# Reshaping a minibinder against ribonuclease VapC

The target was VapC, a bacterial ribonuclease of the kind that serves as the toxin in toxin–antitoxin systems.

Target sequence: MIVDSSAMVAMLWKEPEAAPFLSAIIAAGGGLISAGNYLEASIVIDKQRDPAISAGLDNLLAELEIDIAPVTATQARLARQAYRDFGRGSGHPAKLNYGDCFAYALAVERGEPLLYKGDDFAHAGLARVVA

Starting binder, 85 residues: NKSDAQDDADIEAGMELAAELMEENGASEEEIASFRASRSNTEEFAVLALDLLSIVISGDESPEARQEARDKLKILKKVHRRMAQ

A model of the two together, with the target as the first chain:
């Protein structure tokens, strides 16, 4: 499965969605996060300016066996097309932002379902991880 | 088959650990009995696993507390994964 930054942050902050997300990752035995979404999640977490909280992201990845996938040129081209088709200003209800495009591209390239919070990818034609 | 017997032993160990954690969290005897009877309550395992995970990833917890939580989490993850299959 592919893990969006929204699911990572939800687990770090123990949001209501954290338990079902954790259940899905355990059942799958791990997952992948795009290096783009890793950075996105790290920026959110590191805004707290607390080294104990900042350590939590890498500890979470290690504990759940989530690997960081590189952003390849192929993924960048897929992400560019995704933003043209589904990005803000496209007129499409998906309204993907910059970070969403990394998760989209990795999921499409791998042919794997995406784990995410909310509805942002619901109209983008991706398989969703059932949590 | 020793593999099947070890799997059953692992599941029973995980059920006992989960029941102990539920009791520590203030669950009633009825809630614990209902959990034991379900034998496939992945929601409760996920909640317990999330609590342990919060200790494991915390920079504020002692190394000993984090390691103890990690050992317990390993047990719960193994049982949860088997229940999800």
């Amino acid at each position: 499965m592919i893990v969006d930054s929204s699911a990572m942050v939800a687990m770090l902050w123990k949001e209501p969605e954290a338990a079902p997300f954790l259940s899905a990752i355990i059942a799958a035995g791990g997952g992948l996060i795009s290096a783009g979404n890793y950075l996105e999640a790290s920026i959110v977490i590191d805004k707290q300016r607390d080294p104990a909280i900042s350590a939590g992201l890498d500890n979470l990845l290690a504990e759940l066996e989530i690997d960081i996938a590189p952003v390849t040129a192929t993924q960048a081209r897929l992400a560019r097309q995704a933003y043209r088709d589904f990005g803000r200003g496209s007129g499409h209800p998906a309204k993907l932002n910059y970070g969403d495009c990394f998760a989209y591209a990795l999921a499409v390239e791998r042919g794997e379902p995406l784990l995410y919070k909310g509805d942002d990818f619901a109209h983008a034609g991706l398989a969703r991880v059932v949590a | 088959n020793k593999s099947d017997a070890q799997d059953d032993a692992d599941i029973e160990a995980g059920m006992e650990l989960a029941a102990e954690l539920m009791e520590e969290n203030g669950a009633s005897e009825e809630e614990i009995a209902s959990f034991r009877a379900s034998r496939s309550n992945t929601e409760e395992f996920a909640v317990l696993a999330l609590d342990l995970l919060s200790i494991v990833i915390s920079g504020d917890e002692s190394p000993e507390a984090r390691q103890e939580a990690r050992d317990k989490l390993k047990i719960l993850k193994k049982v949860h994964r088997r229940m999800a299959q």

The site on VapC was a mostly helical surface, with nonpolar Ala19, Leu22, Ile26 and Leu60 alongside polar Lys14, Ser23, Asn59 and Glu63. The binder laid Leu50, Leu53 and Ile57 of helix 3 against it, while helix 4 paired Arg70 and Lys77 with target Glu63.

Each variant was made from the best design so far, called the working design. All structures and effects on binding were computed predictions, not measurements.

## 1. L53E and R70Y

With L53E and R70Y included, the binder was predicted to fall far short of the working design. Binder Leu53 had rested against target Leu22, Leu60 and Glu63, and binder Arg70 had formed a salt bridge with that glutamate. No reliable pose emerged, but placing an acid beside it while removing a positive partner was plausibly costly.

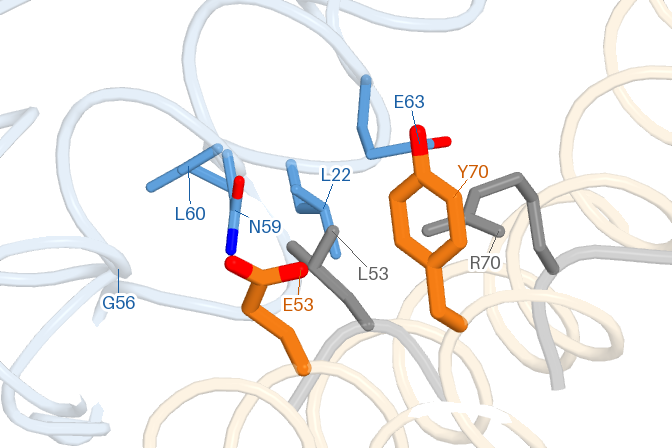
L53E and R70Y near target Leu22, Leu60 and Glu63, with old side chains gray, new ones orange and target residues blue. Only one of the repeated predictions is pictured each time, with dashes for its possible hydrogen bonds; some don't hold up in repeat predictions, and the text doesn't count them.

## 2. V47M and L50D

V47M and L50D yielded a binder expected to grip much less firmly. On helix 3, Leu50 had covered target Lys14, Ala18, Ala19 and Leu22. Aspartate gained a salt bridge to the lysine but left Ala18, and probably paid for bringing charge onto a nonpolar patch. Binder Ile57 also lost its backbone hydrogen bond to target Asn59, while position 47 stayed peripheral.

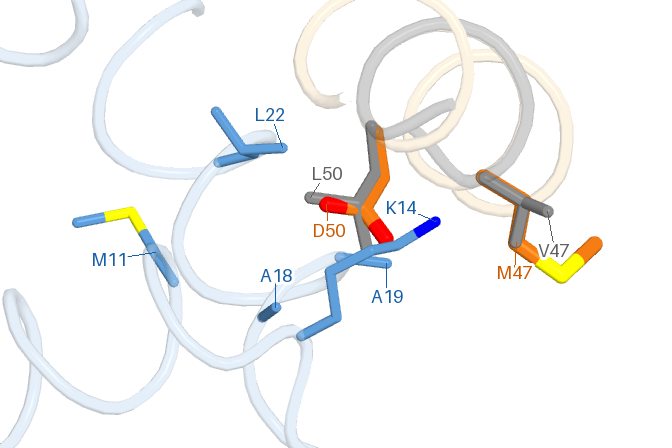
L50D and V47M beside target Lys14, Ala18, Ala19 and Leu22.

## 3. A46S and K77R

The A46S, K77R variant was predicted to bind far less avidly than the working design. Binder Ser46 still met target Ala19. On helix 4, Arg77 stayed against target Ile26 but lost the lysine's salt bridge to target Glu63 and its hydrogen bond to that residue's backbone. Keeping the charge did not guarantee keeping the geometry.

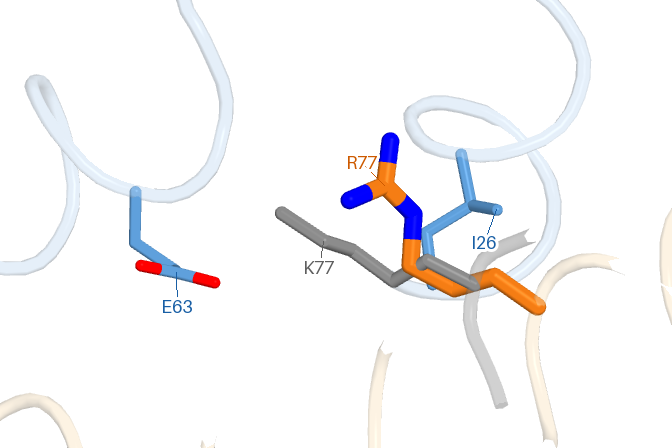
K77R with target Ile26 and Glu63.

## 4. I57V, G59A and K77H

With I57V, G59A and K77H, the modelled grip was much looser than before. Binder Ile57 had lain against target Asn59 and Leu60, and binder Gly59 had shared a backbone hydrogen bond with target Ala52. The variant could not be placed with confidence, though a shorter, mostly neutral histidine seemed a poor replacement for lysine opposite target Glu63.

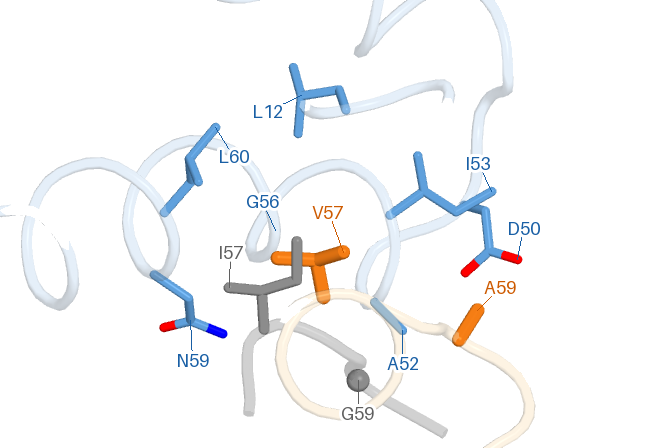
I57V and G59A near target Ala52, Asn59 and Leu60.

## 5. L50V and G59W

Carrying L50V and G59W, the binder was expected to underperform the working design badly. Its shorter Val50 reached target Ala19 and Leu22 but no longer Lys14 or Ala18. In the binder's loop, Trp59 traded the backbone hydrogen bond for packing against target Ala52 and Ile53. Binder Ala46, Asp51 and Ile57 also lost interactions, suggesting a disturbance along helix 3.

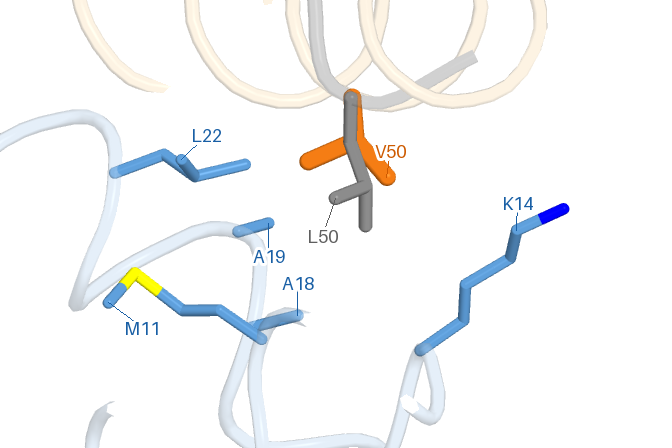
L50V with target Lys14, Ala18, Ala19 and Leu22.

## 6. L50I and S54A

L50I and S54A gave a binder predicted to hold the target less firmly. Binder Ile50 kept all of leucine's partners, and position 54 only grazed target Lys14 either way. The contacts did not explain the drop, although isoleucine branches nearer the backbone and may have fitted less comfortably.

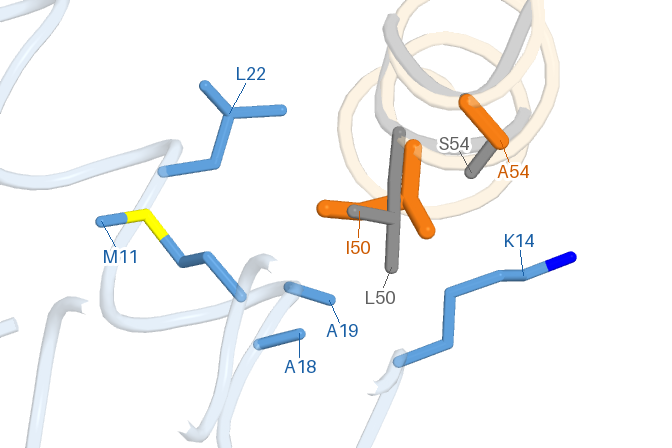
L50I and S54A near target Lys14, Ala19 and Leu22.

## 7. A46S, L53F and I57S

The variant with A46S, L53F and I57S was computed to bind much less avidly. Binder Phe53 exchanged target Leu22 for Asn59, while the small, polar Ser57 gave up isoleucine's packing and backbone hydrogen bond. Binder Val56 and Arg70 both let go of target Glu63. Since binder Ser46 kept its contact, the trouble probably lay farther along helix 3.

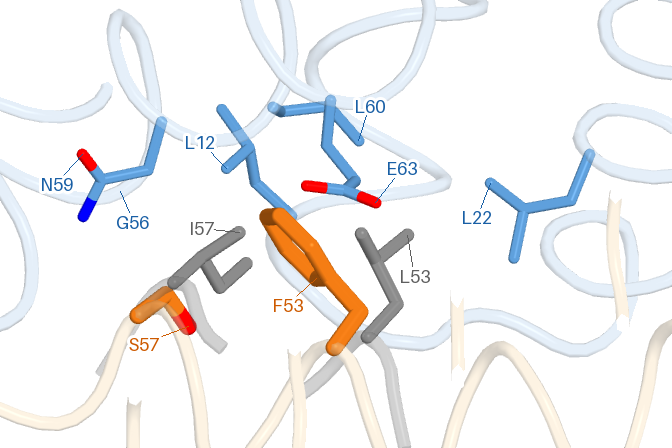
L53F and I57S among target Leu22, Asn59, Leu60 and Glu63.

## 8. A46T, A49W and R81A

After A46T, A49W and R81A, the predicted grip was far looser. Binder Ala46 had sat on target Ala19, binder Ala49 had skimmed target Leu22, and binder Arg81 had leaned on target Ile26. Tryptophan may have been too bulky for its place, but there was no trustworthy pose to check.

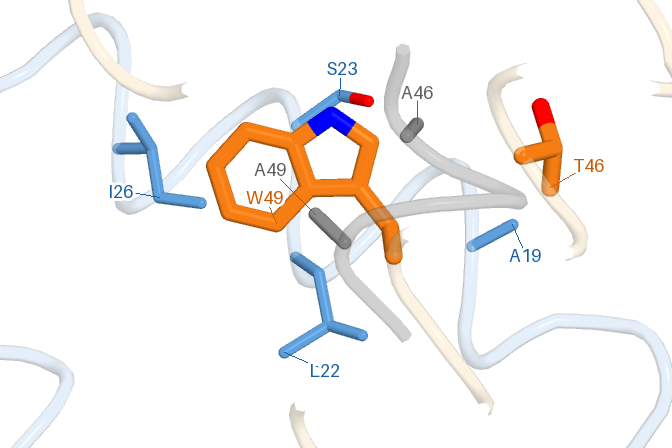
A46T and A49W near target Ala19, Leu22, Ser23 and Ile26.

## 9. N41K and E43L

With N41K and E43L included, the binder was predicted to outbind the working design. Near the start of helix 3, Glu43 had made no lasting contact, whereas leucine settled against target Ala19 and Pro20. Binder loop position 41 stayed off the target. Extending the nonpolar face was the likelier explanation, though neither change was tested alone. Both were carried forward.

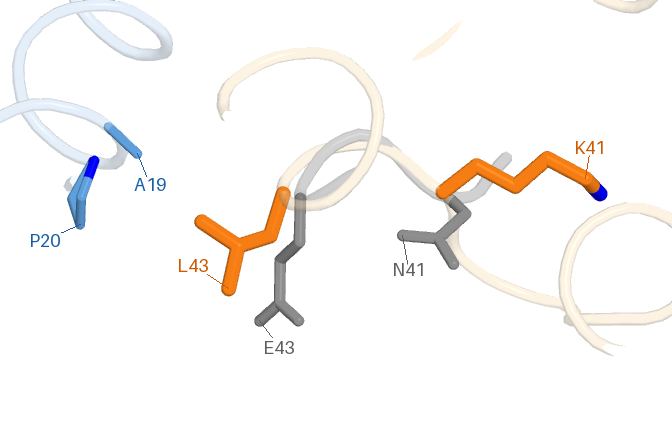
E43L and N41K with target Ala19 and Pro20.

## 10. A5E and R36K

A5E and R36K yielded a binder expected to grip about as firmly as the working design. These positions, on binder helices 1 and 2, had no persistent contact with VapC before or after, which fitted the neutral result. Neither change was kept.

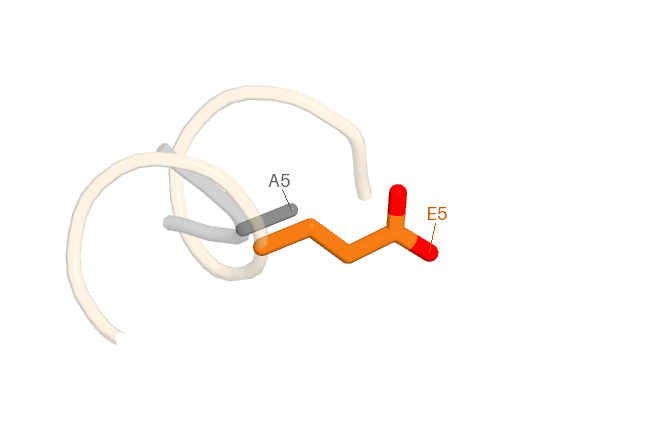
A5E, with no target residue close enough to draw.

## 11. L53F and L73A

The L53F, L73A variant was predicted to bind far less avidly. Binder Phe53 kept leucine's partners and added target Leu64, while binder Ala73 no longer reached target Glu63. Despite gains elsewhere, binder Ile57 and Gly59 lost their backbone hydrogen bonds. Perhaps the larger ring unseated the end of helix 3, though the shortened side chain could also have mattered.

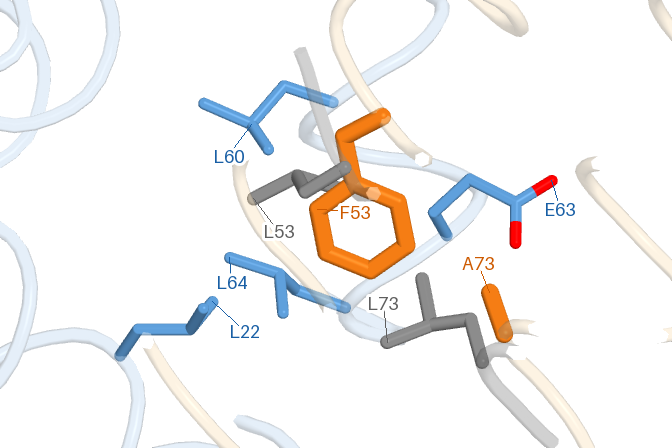
L53F and L73A beside target Leu22, Leu60, Glu63 and Leu64.

## 12. L43F, D51F and H80N

With L43F, D51F and H80N, the computed grip was much looser than before. Binder Phe43 retained target Ala19 but not Pro20, and replacing binder Asp51 removed the salt bridge to target Lys14. Binder Asn80 still hydrogen-bonded to target Ser23, but the binder's loop left target Ala52. Neither new ring found a fresh partner to offset these losses.

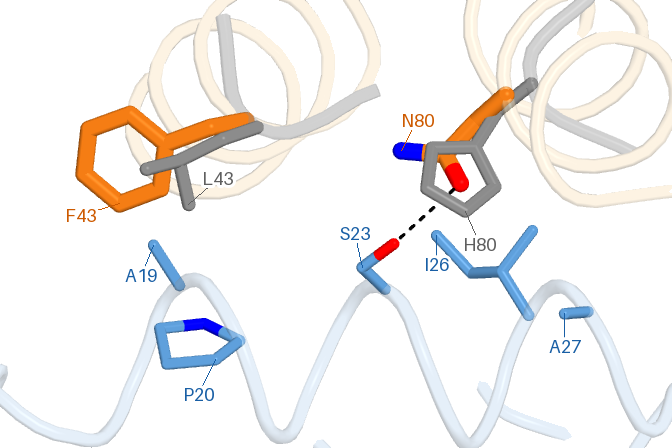
H80N and L43F with target Ala19, Pro20, Ser23 and Ile26.

## 13. L73K and H80R

A binder carrying L73K and H80R was expected to underperform the working design. Its Lys73 gained a salt bridge to target Glu63, while its Arg80 left target Ile26 and reached the backbone of target Val130. The pose shifted, pulling binder Leu43 off target Pro20 and binder Ala46 off target Ala19 and Ser23. The new contacts apparently did not compensate.

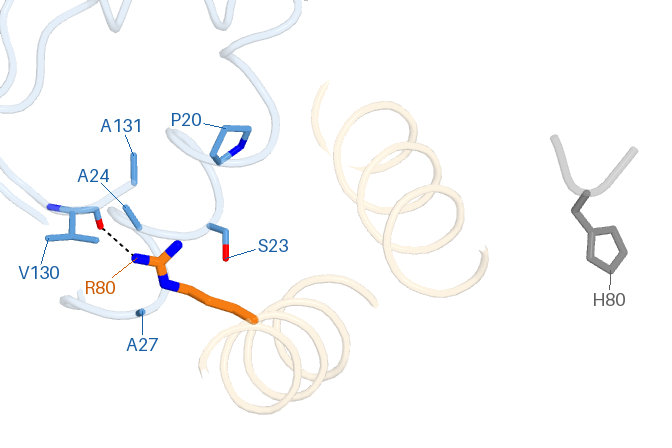
H80R near target Ser23, Ala24 and Val130, with the old binder laid onto the new pose.

## 14. V56L, I57S and K77R

V56L, I57S and K77R produced a binder predicted to grip far less firmly. This time binder Arg77 held target Glu63 and added a salt bridge to Glu65. Binder Leu56 and Ser57 both hydrogen-bonded to target Asn59, but isoleucine's packing was gone, binder Leu53 left target Leu22, and the loop released target Ala52. Extra polar contacts seemed a poor exchange for nonpolar burial.

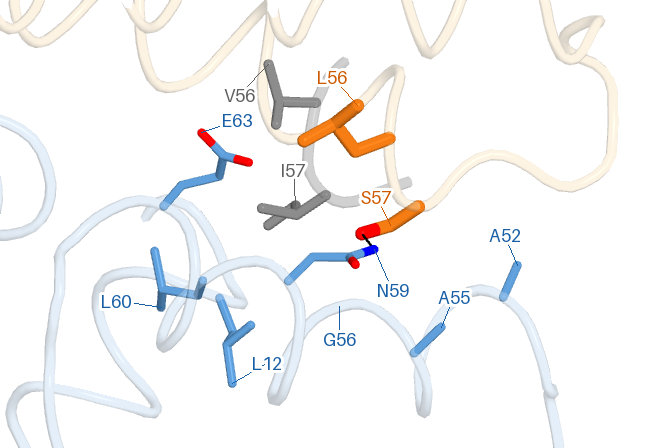
I57S and V56L near target Asn59, Leu60 and Glu63.

## 15. T42A, A49V and K77E

The T42A, A49V, K77E variant was expected to bind much less avidly. Binder Thr42 and Ala49 had only brushed target Ser23 and Leu22, respectively, whereas binder Lys77 had paired with target Glu63. Reversing that charge presumably brought repulsion, although the pose was too uncertain to interpret.

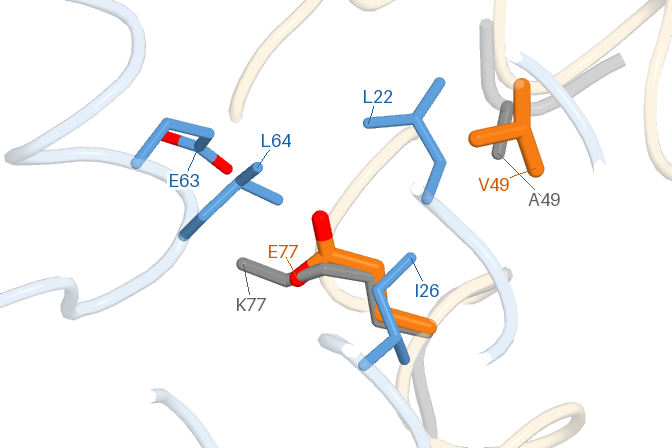
K77E and A49V with target Leu22, Ile26 and Glu63.

## 16. D51W, G59M and R66Q

With D51W, G59M and R66Q, the modelled grip was far looser. Binder Trp51 lost the salt bridge to target Lys14 and found nothing in return. Binder Met59 lay against target Ala52 and Ala55 without glycine's hydrogen bond, and position 66 lost only a glancing contact. Binder Ala46, Val56 and Ile57 also shed interactions, so helix 3 was probably less well seated.

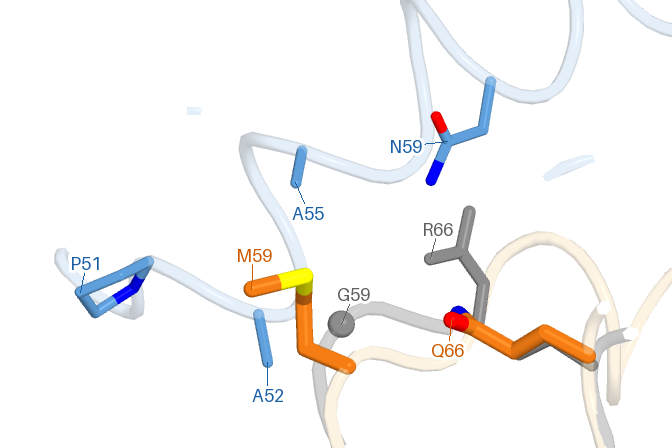
G59M and R66Q near target Ala52, Ala55 and Asn59.

## 17. V47K, K72R and H80L

With V47K, K72R and H80L included, the binder was predicted to outbind the working design by a wide margin. On helix 4, Leu80 gave up histidine's contacts with target Ser23 but stayed against Ile26, and binder Ala84 regained target Ala27, a contact seen in the starting design. Binder position 47 remained marginal and 72 made no steady contact. Leucine plausibly suited this nonpolar patch better, but the contacts hardly explained so large a gain, and no change was isolated. All three were carried forward.

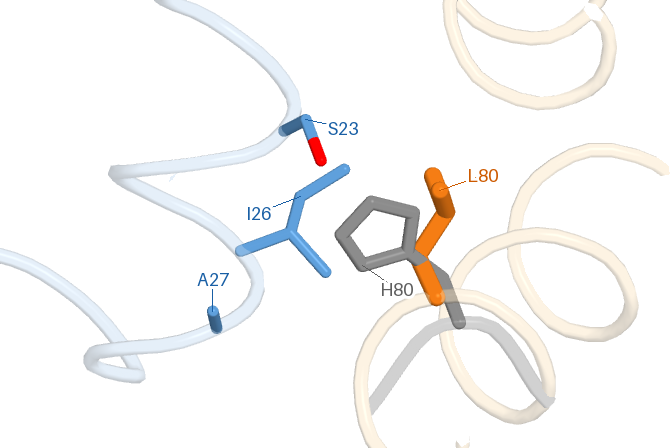
H80L beside target Ser23, Ile26 and Ala27.

## 18. R66A and L73Q

R66A and L73Q yielded a binder expected to hold on much less firmly. On helix 4, Arg66 had only grazed target Asn59, while Leu73 had pressed against target Glu63. The leucine may have helped seat the helix beside that glutamate, but without a dependable pose the cause stayed open.

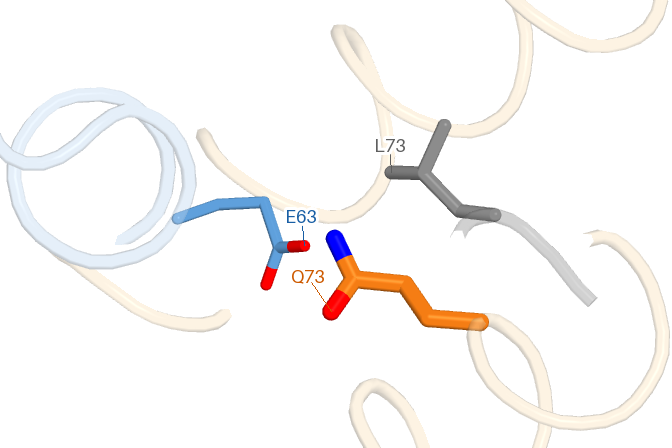
L73Q and target Glu63, with the variant laid onto the earlier design's pose.

## 19. E23K, E44I and G59P

The E23K, E44I, G59P variant was predicted to bind about as well as the working design. Binder positions 23 and 44 stayed clear of the target. Binder Pro59, lacking an amide hydrogen, replaced glycine's hydrogen bond with packing against target Ala52 and Ala55, so that bond appeared dispensable here. Binder Lys77 lost its packing against target Glu63 but kept the salt bridge. These changes were not adopted.

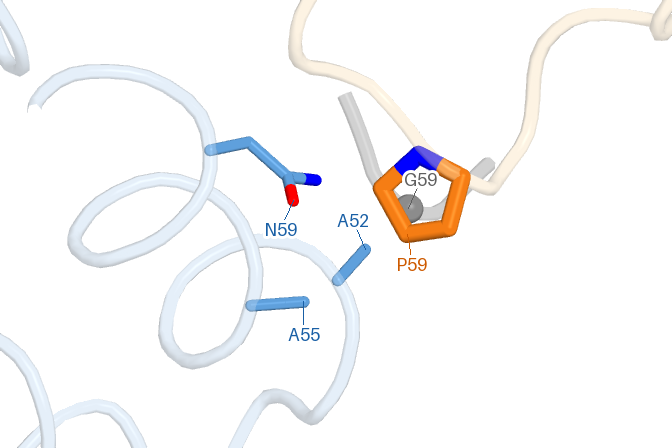
G59P near target Ala52, Ala55 and Asn59.

## What VapC wants from a binder

The best design was variant 17, carrying N41K, E43L, V47K, K72R and H80L. It was predicted to bind far better than the starting design, with a confidently modelled interface.

Final sequence: NKSDAQDDADIEAGMELAAELMEENGASEEEIASFRASRSKTLEFAKLALDLLSIVISGDESPEARQEARDRLKILKKVLRRMAQ

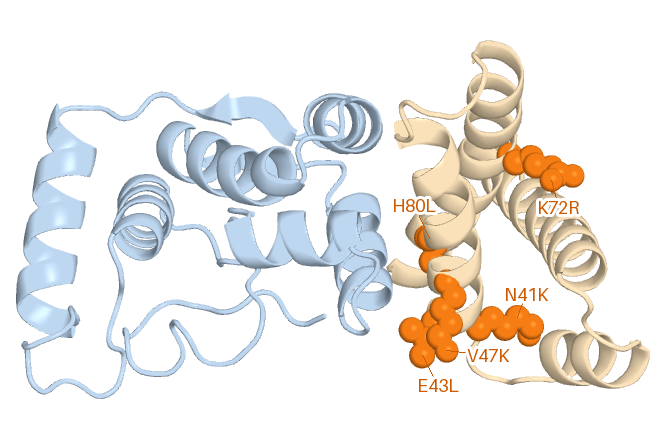
The final complex, with the target pale blue, the binder pale orange and side chains that differ from the start as orange spheres.

The predictions favored an aliphatic stripe along binder helix 3: Leu43 at target Pro20, Leu50 across target Lys14, Ala18, Ala19 and Leu22, Leu53 between target Leu22 and Leu60, and Ile57 against target Asn59 and Leu60. On helix 4, they favored a design with Leu73 against target Glu63 and Leu80 against target Ile26. Both predicted improvements included a leucine replacing a polar residue at the edge of the interface, always alongside other changes.

The favored designs also matched the target's charges, with binder Asp51 opposite target Lys14 and binder Arg70 and Lys77 around target Glu63. They kept alanine at binder positions 46 and 49, and glycine at 59, where proline was also tolerated. Every variant seen to lose the backbone hydrogen bond from binder Ile57 to target Asn59 was predicted to bind far worse.

The predictions argued against acids at binder positions 50, 53 and 77, aromatic rings at 51 and 53, valine or isoleucine at 50, and smaller side chains at 57, though each was tested only in combination. Added salt bridges did not rescue predicted binding when established packing was lost.